How can a small protein hold on to a surface built mostly of β-strands, where polar backbone groups lie among greasy side chains? That is the problem posed by this site on holo-[acyl-carrier-protein] synthase from Alphaproteobacteria. All structures and binding effects described here are computed, not measured.

The target: MNPVGLGFDLVDLERFRLLYGDSDPDTLCRVFTPHELEVTAAGADRWHRLAARWAVKEAVLKVLGGMQDGMSWTDIELRTAPDGSPSVKLHRGASAKAQSLGITSWLVSISHTDNTVGAVTIGAST

The starting minibinder: MTRIYRLTTEDGREEDLPVDPGEHEDVSYDLDGSAPPPPGRITAVLYDEDGRRYRLRLDATERTFVLERLPQ

Each candidate makes changes to the parent, the best binder so far, and they carry forward only if it becomes the new parent.

## Candidate 1

Binder Tyr47 touches target Ser85 and Pro86, Leu56 meets target Leu6, and Leu67 meets target Met1 and Ile122. What do Y47F, L56D and L67V do together?

Prediction: The candidate scores below the parent. No reliable pose emerges, so contacts cannot explain the result, though a charged aspartate beside target Leu6 is a plausible cost.

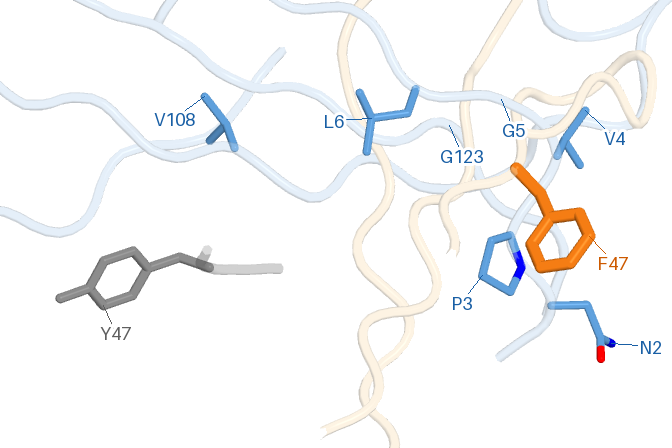
Y47F overlaid on the parent's pose, with target Pro3, Leu6 and Val108; the old side chain is gray, the new orange and target residues blue. These views use one predicted model apiece and draw its polar contacts as dashes; the description keeps to bonds found in a majority of the models.

## Candidate 2

Pro21, in a binder loop, only grazes target Phe8 and Lys62. What follows from P21L?

Prediction: The modelled interface improves greatly, and this becomes the parent. Leu21 settles against target Phe8. Covering that ring with a nonpolar side chain probably outweighs the loss of binder His24's hydrogen bond to target Asp9.

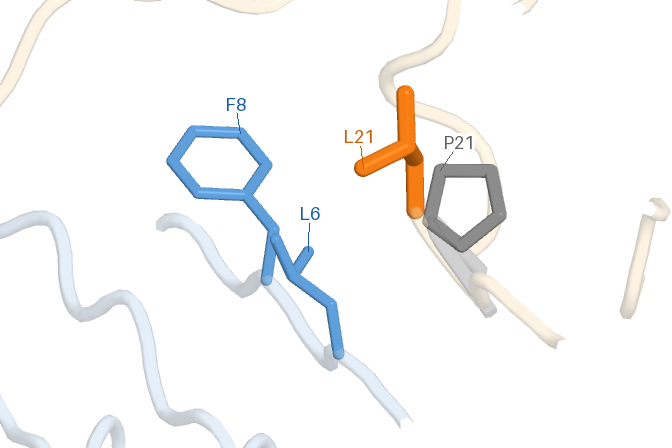
P21L with target Leu6 and Phe8.

## Candidate 3

Leu7, on the binder's first strand, rests on target Pro3. Does L7M matter?

Prediction: The candidate scores level with the parent. Methionine keeps the contact, suggesting that either nonpolar side chain serves.

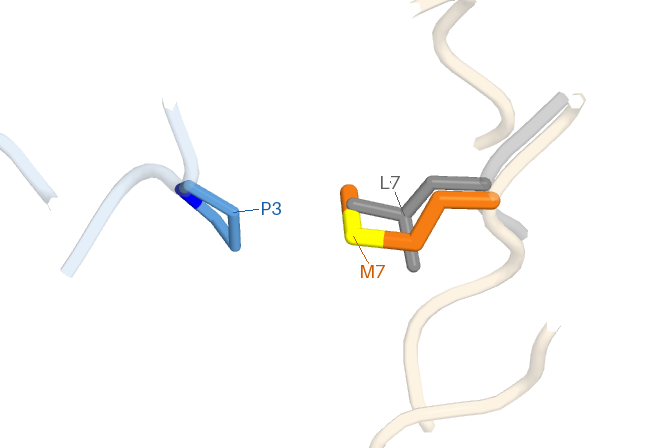
L7M with target Pro3.

## Candidate 4

Binder loop residue Leu31 lies against target Ser111. How does L31Y fare?

Prediction: The calculation has no clear preference. Tyrosine meets the same serine, and its ring apparently finds nothing more to hold.

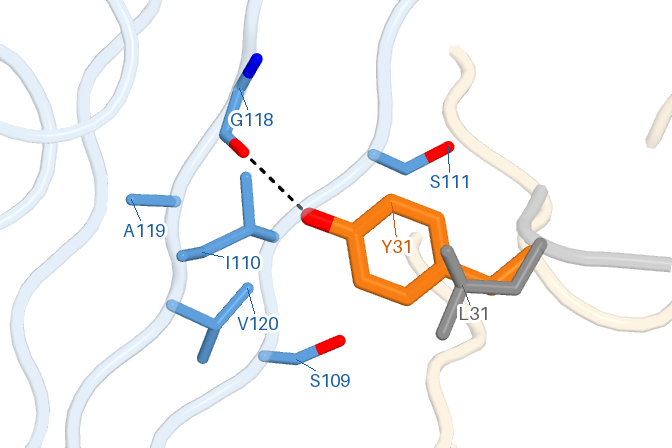
L31Y with target Ser109, Ser111 and Val120.

## Candidate 5

Binder Leu31 touches target Ser111. On the third strand, Leu46 spans target Leu107 to Ser109, Val120 and Ile122, while Tyr47 meets target Ser85 and Pro86. What about L31K, L46M and Y47W?

Prediction: The candidate matches the parent in silico. Met46 and Trp47 preserve the old contacts, and Lys31 hydrogen-bonds to the backbone of target Ile110. Binder Tyr29 gains hydrogen bonds but leaves target Leu10, so gains and losses may cancel.

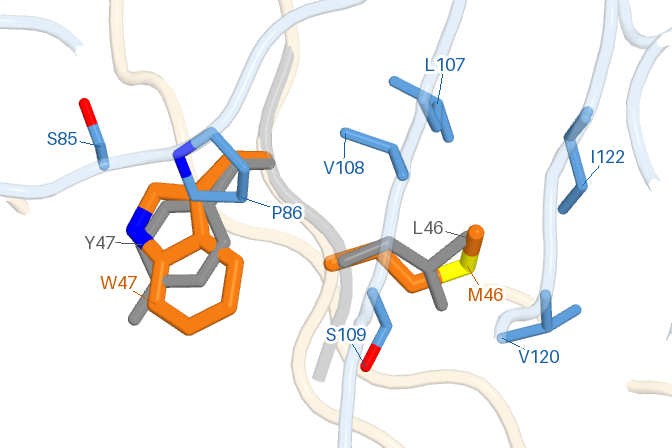
L46M and Y47W with target Pro86, Leu107 and Ile122.

## Candidate 6

Binder loop residue Tyr29 covers target Phe8 and Leu10 and hydrogen-bonds to the target backbone at Ser111 and Gly118. What happens when Y29F removes its hydroxyl?

Prediction: The modelled interface holds steady. Phenylalanine keeps the packing without those bonds, which suggests that the ring does most of the work.

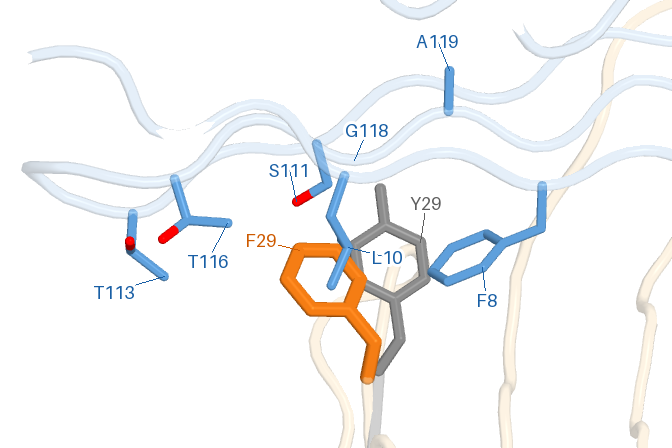
Y29F with target Phe8, Leu10, Ser111 and Gly118.

## Candidate 7

In the binder's loops, Gly22 skims target Phe8 and Lys62, and His24 lies along target Phe8, Asp9 and Leu10. Glu49 touches target Ser105 and bonds to the backbone of Trp106. How do G22M, H24I and E49M fare?

Prediction: The combination is strongly disfavored by the calculation. Ile24 loses steady contact, Met49 keeps only target Ser105, and Met22 stays peripheral. Weaker anchoring of both loops may be responsible, but no change is isolated.

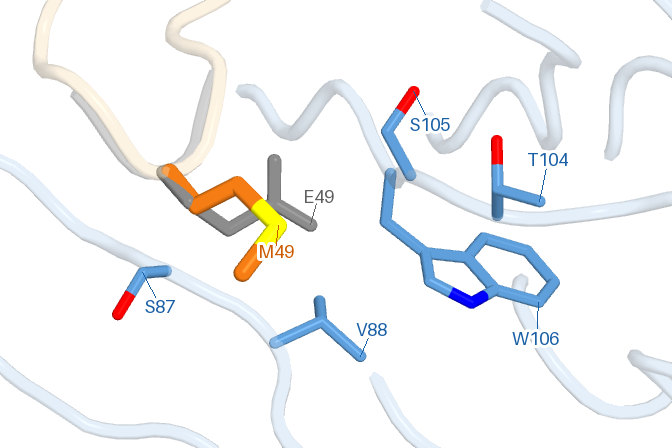
E49M with target Ser105 and Trp106.

## Candidate 8

What does H24M do alone, replacing the binder ring that lies along target Phe8, Asp9 and Leu10?

Prediction: It underperforms in silico. Methionine reaches only target Phe8, so a flexible chain seems to cover this stretch less well than a flat ring.

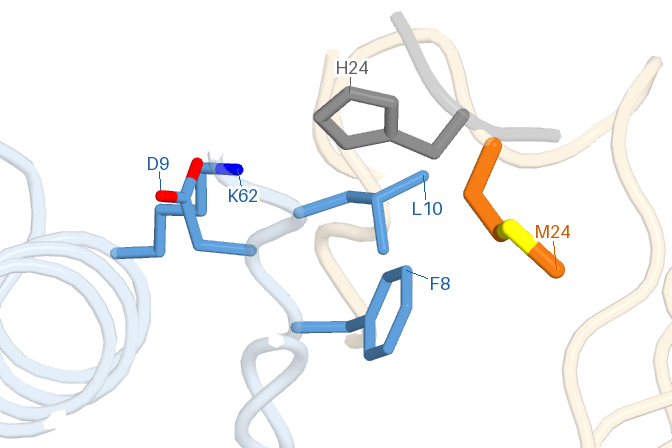
H24M with target Phe8, Asp9 and Leu10.

## Candidate 9

Binder Arg41, on the third strand, has no lasting target contact, while Phe65, on the fifth, touches target Leu6. What comes of R41V and F65V?

Prediction: The pair is favored by the calculation and carries forward. Neither valine holds the target, but binder Leu17 gains target Leu6, and Leu31 gains target Gly118 and Ala119. The benefit may be indirect, since valine suits β-strands.

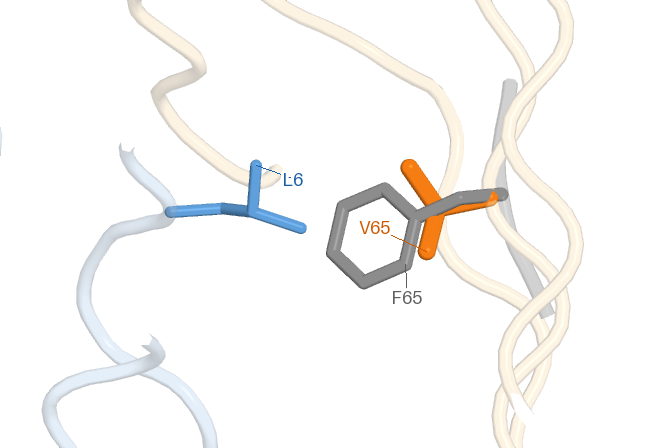
F65V with target Leu6.

## Candidate 10

Binder Leu7 still rests on target Pro3. What does L7M do in this parent?

Prediction: It is computed to be neutral. Methionine again meets the proline, apparently an even exchange.

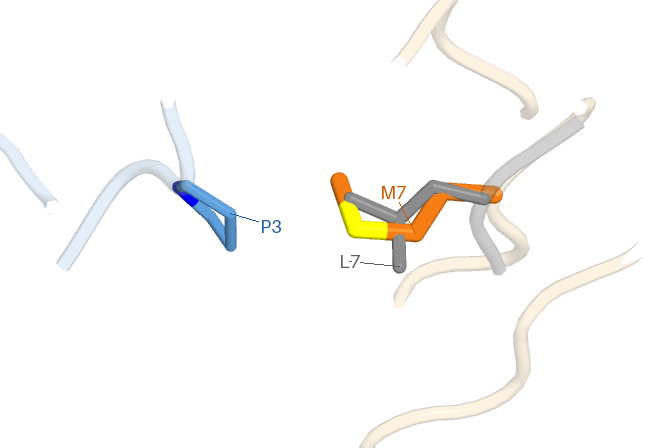
L7M beside target Pro3.

## Candidate 11

Binder loop residue Glu10 has no stable partner on the target. What is the effect of E10P?

Prediction: The candidate scores about the same as the parent. Pro10 touches target Met1, and binder Arg13 bonds to target Asn2. Contacts at a chain end may be too mobile to add much.

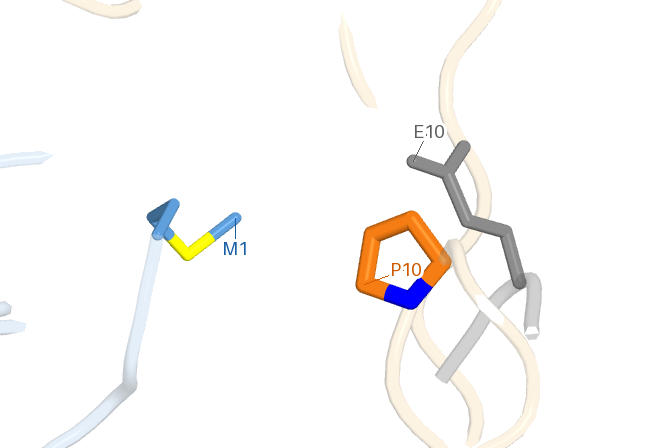
E10P with target Met1.

## Candidate 12

Binder His24 lines target Phe8, Asp9 and Leu10, while loop residue Ser34 makes no steady contact. How do H24Y and S34A compare?

Prediction: The calculation finds little difference. Tyr24 keeps those contacts and bonds to the backbone of target Leu10, while Ala34 stays unengaged. Alongside the methionine result, this suggests a preference for a ring.

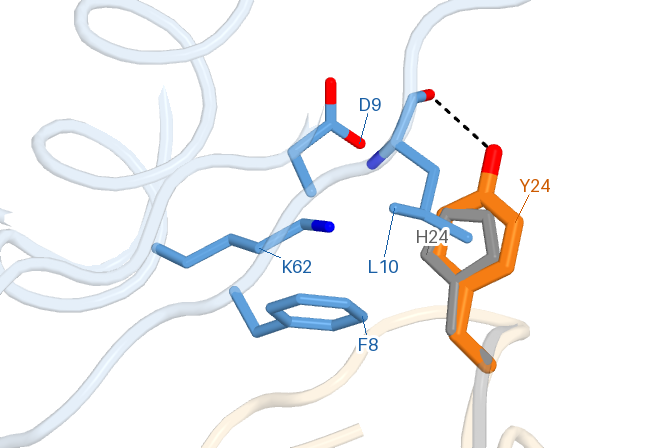
H24Y with target Phe8, Asp9 and Leu10.

## Candidate 13

Binder Pro18 and Asp20 pair with the target strand carrying Leu6 and Phe8, and Asp20 also touches target Lys62. Tyr54, on the binder's fourth strand, meets target Met1 and Leu107. What of P18S, D20Y and Y54N?

Prediction: The set is computed to be unfavorable. The backbone pairing and lysine contact survive, but Asn54 loses target Met1. Reduced nonpolar coverage could explain this, though the other changes may contribute.

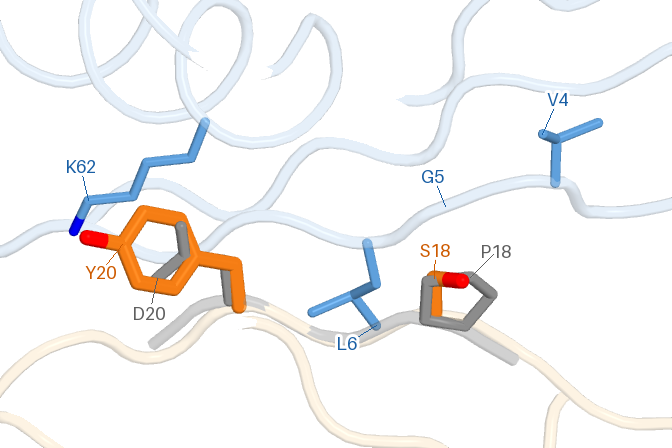
D20Y and P18S with target Leu6 and Lys62.

## Candidate 14

Binder Glu49 touches target Ser105 and Trp106, bonding to the latter's backbone. Does E49T make a difference?

Prediction: Hardly any appears in silico. Threonine loses the bond and only brushes the target, so this contact seems dispensable.

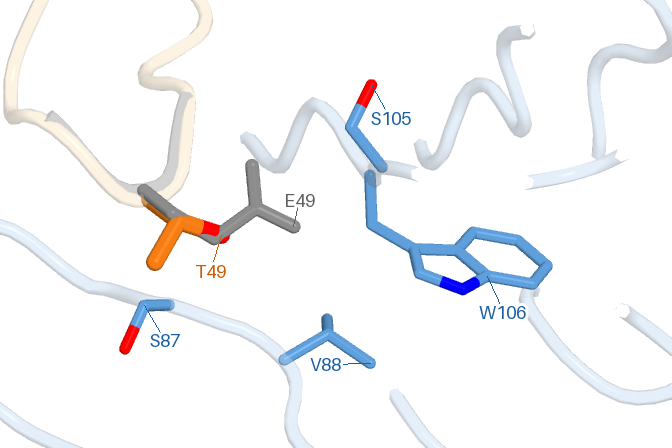
E49T with target Ser87, Val88, Ser105 and Trp106.

## Candidate 15

Leu17, on the binder's second strand, runs along target Pro3 to Leu6. Where does L17V land?

Prediction: It scores alongside the parent. The shorter valine keeps only target Pro3 and Gly5, but binder Pro18 picks up target Val4 and Gly5, perhaps compensating.

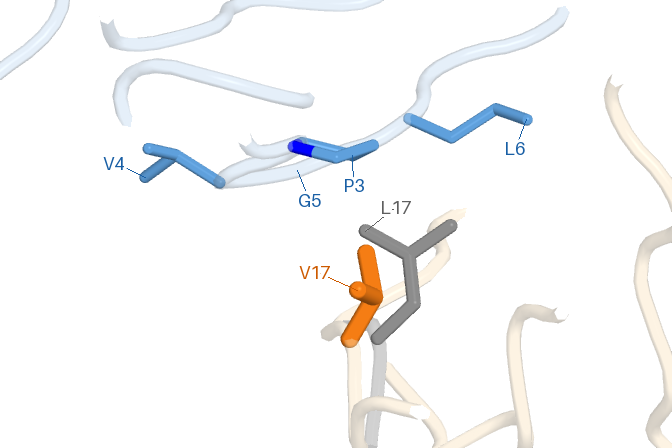
L17V with target Pro3 through Leu6.

## Candidate 16

Binder Tyr29 covers target Phe8, Leu10 and Gly118. On the fourth strand, Leu56 and Leu58 meet target Leu6, with Leu56 also reaching target Val120. What do Y29H, L56Y and L58F bring?

Prediction: The modelled interface deteriorates sharply. His29 bonds to target Ser111 but leaves Phe8 and Gly118. Binder Phe58 disengages and Leu31 loses contacts, while Tyr56 keeps its partners. Lost nonpolar cover and crowding by larger rings are both plausible causes.

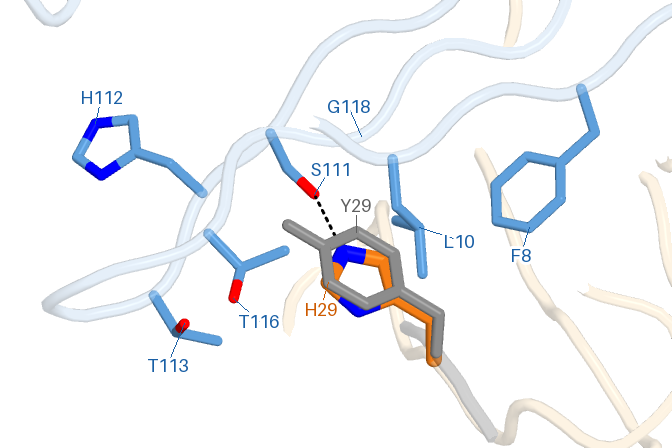
Y29H with target Phe8, Leu10, Ser111 and Gly118.

## Candidate 17

Binder Leu7 meets target Pro3, Leu46 spans the patch around target Leu107, Val120 and Ile122, and Asp48 grazes target Pro86, Trp106 and Leu107. How do L7A, L46N and D48A fare?

Prediction: The calculation rates them about even with the parent. Ala7 loses contact and Ala48 stays marginal. Asn46 trades some packing for a hydrogen bond to target Val120's backbone, while binder Thr9 and Glu10 reach target Pro3 and Met1, possibly offsetting the losses.

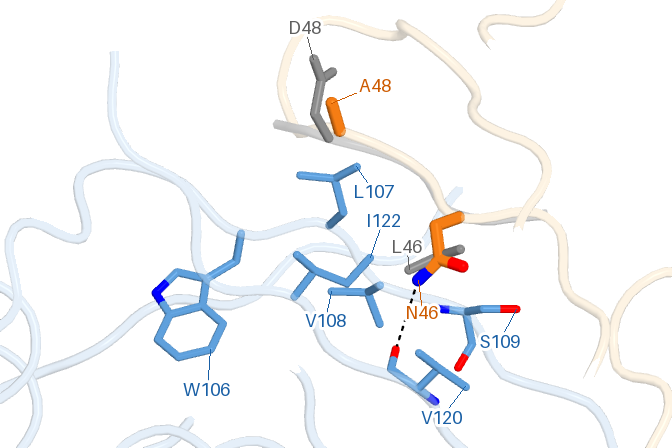
L46N and D48A with target Leu107, Val120 and Ile122.

## Candidate 18

Binder Leu7 touches target Pro3, loop residue Asp30 skims target Ser111, and Leu67, on the fifth strand, meets target Ile122. What results from L7M, D30S and L67F?

Prediction: The candidate outperforms the parent in silico and replaces it. Phe67 spans target Met1, Pro3, Leu107 and Ile122, while Met7 and Ser30 keep the old contacts. Binder Leu31 also gains a backbone hydrogen bond to target Ser109. With L7M neutral alone, the broad ring is the likeliest cause, although D30S may contribute.

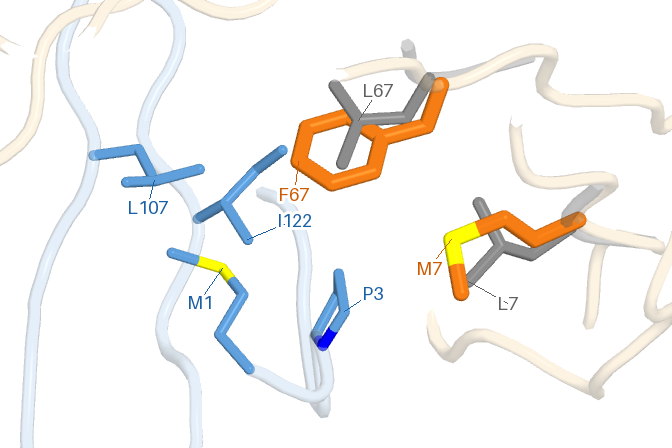
L67F and L7M with target Met1, Pro3, Leu107 and Ile122.

## What the target wants

The best design carries L7M, P21L, D30S, R41V, F65V and L67F, and scores far above the start in the calculation.

Its sequence: MTRIYRMTTEDGREEDLPVDLGEHEDVSYSLDGSAPPPPGVITAVLYDEDGRRYRLRLDATERTVVFERLPQ

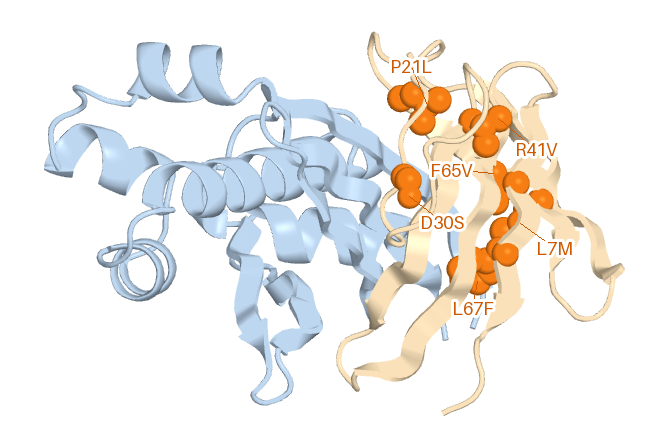
The final complex, with the target pale blue, the binder pale orange and side chains that differ from the start as orange spheres.

The predictions favor a binder that pairs backbones with the target's strands and covers the nonpolar surface nearby. Binder Pro18 and Asp20 pair with the strand at target Leu6 and Phe8, and Tyr47 pairs with target Val108.

The clearest preference is for leucine at binder position 21, against target Phe8. Rings are favored nearby: histidine or tyrosine at 24, and tyrosine or phenylalanine at 29. Evidence from combined changes also supports phenylalanine at 67, valines at 41 and 65, and keeping Tyr54, Leu56 and Leu58. Binder positions 7, 17, 31, 46 and 49 allow some latitude.

The calculations argue against aliphatic side chains at binder position 24. Less certainly, they disfavor smaller polar residues at 29 and 54, and charge or extra bulk in place of the fourth-strand leucines that face target Leu6.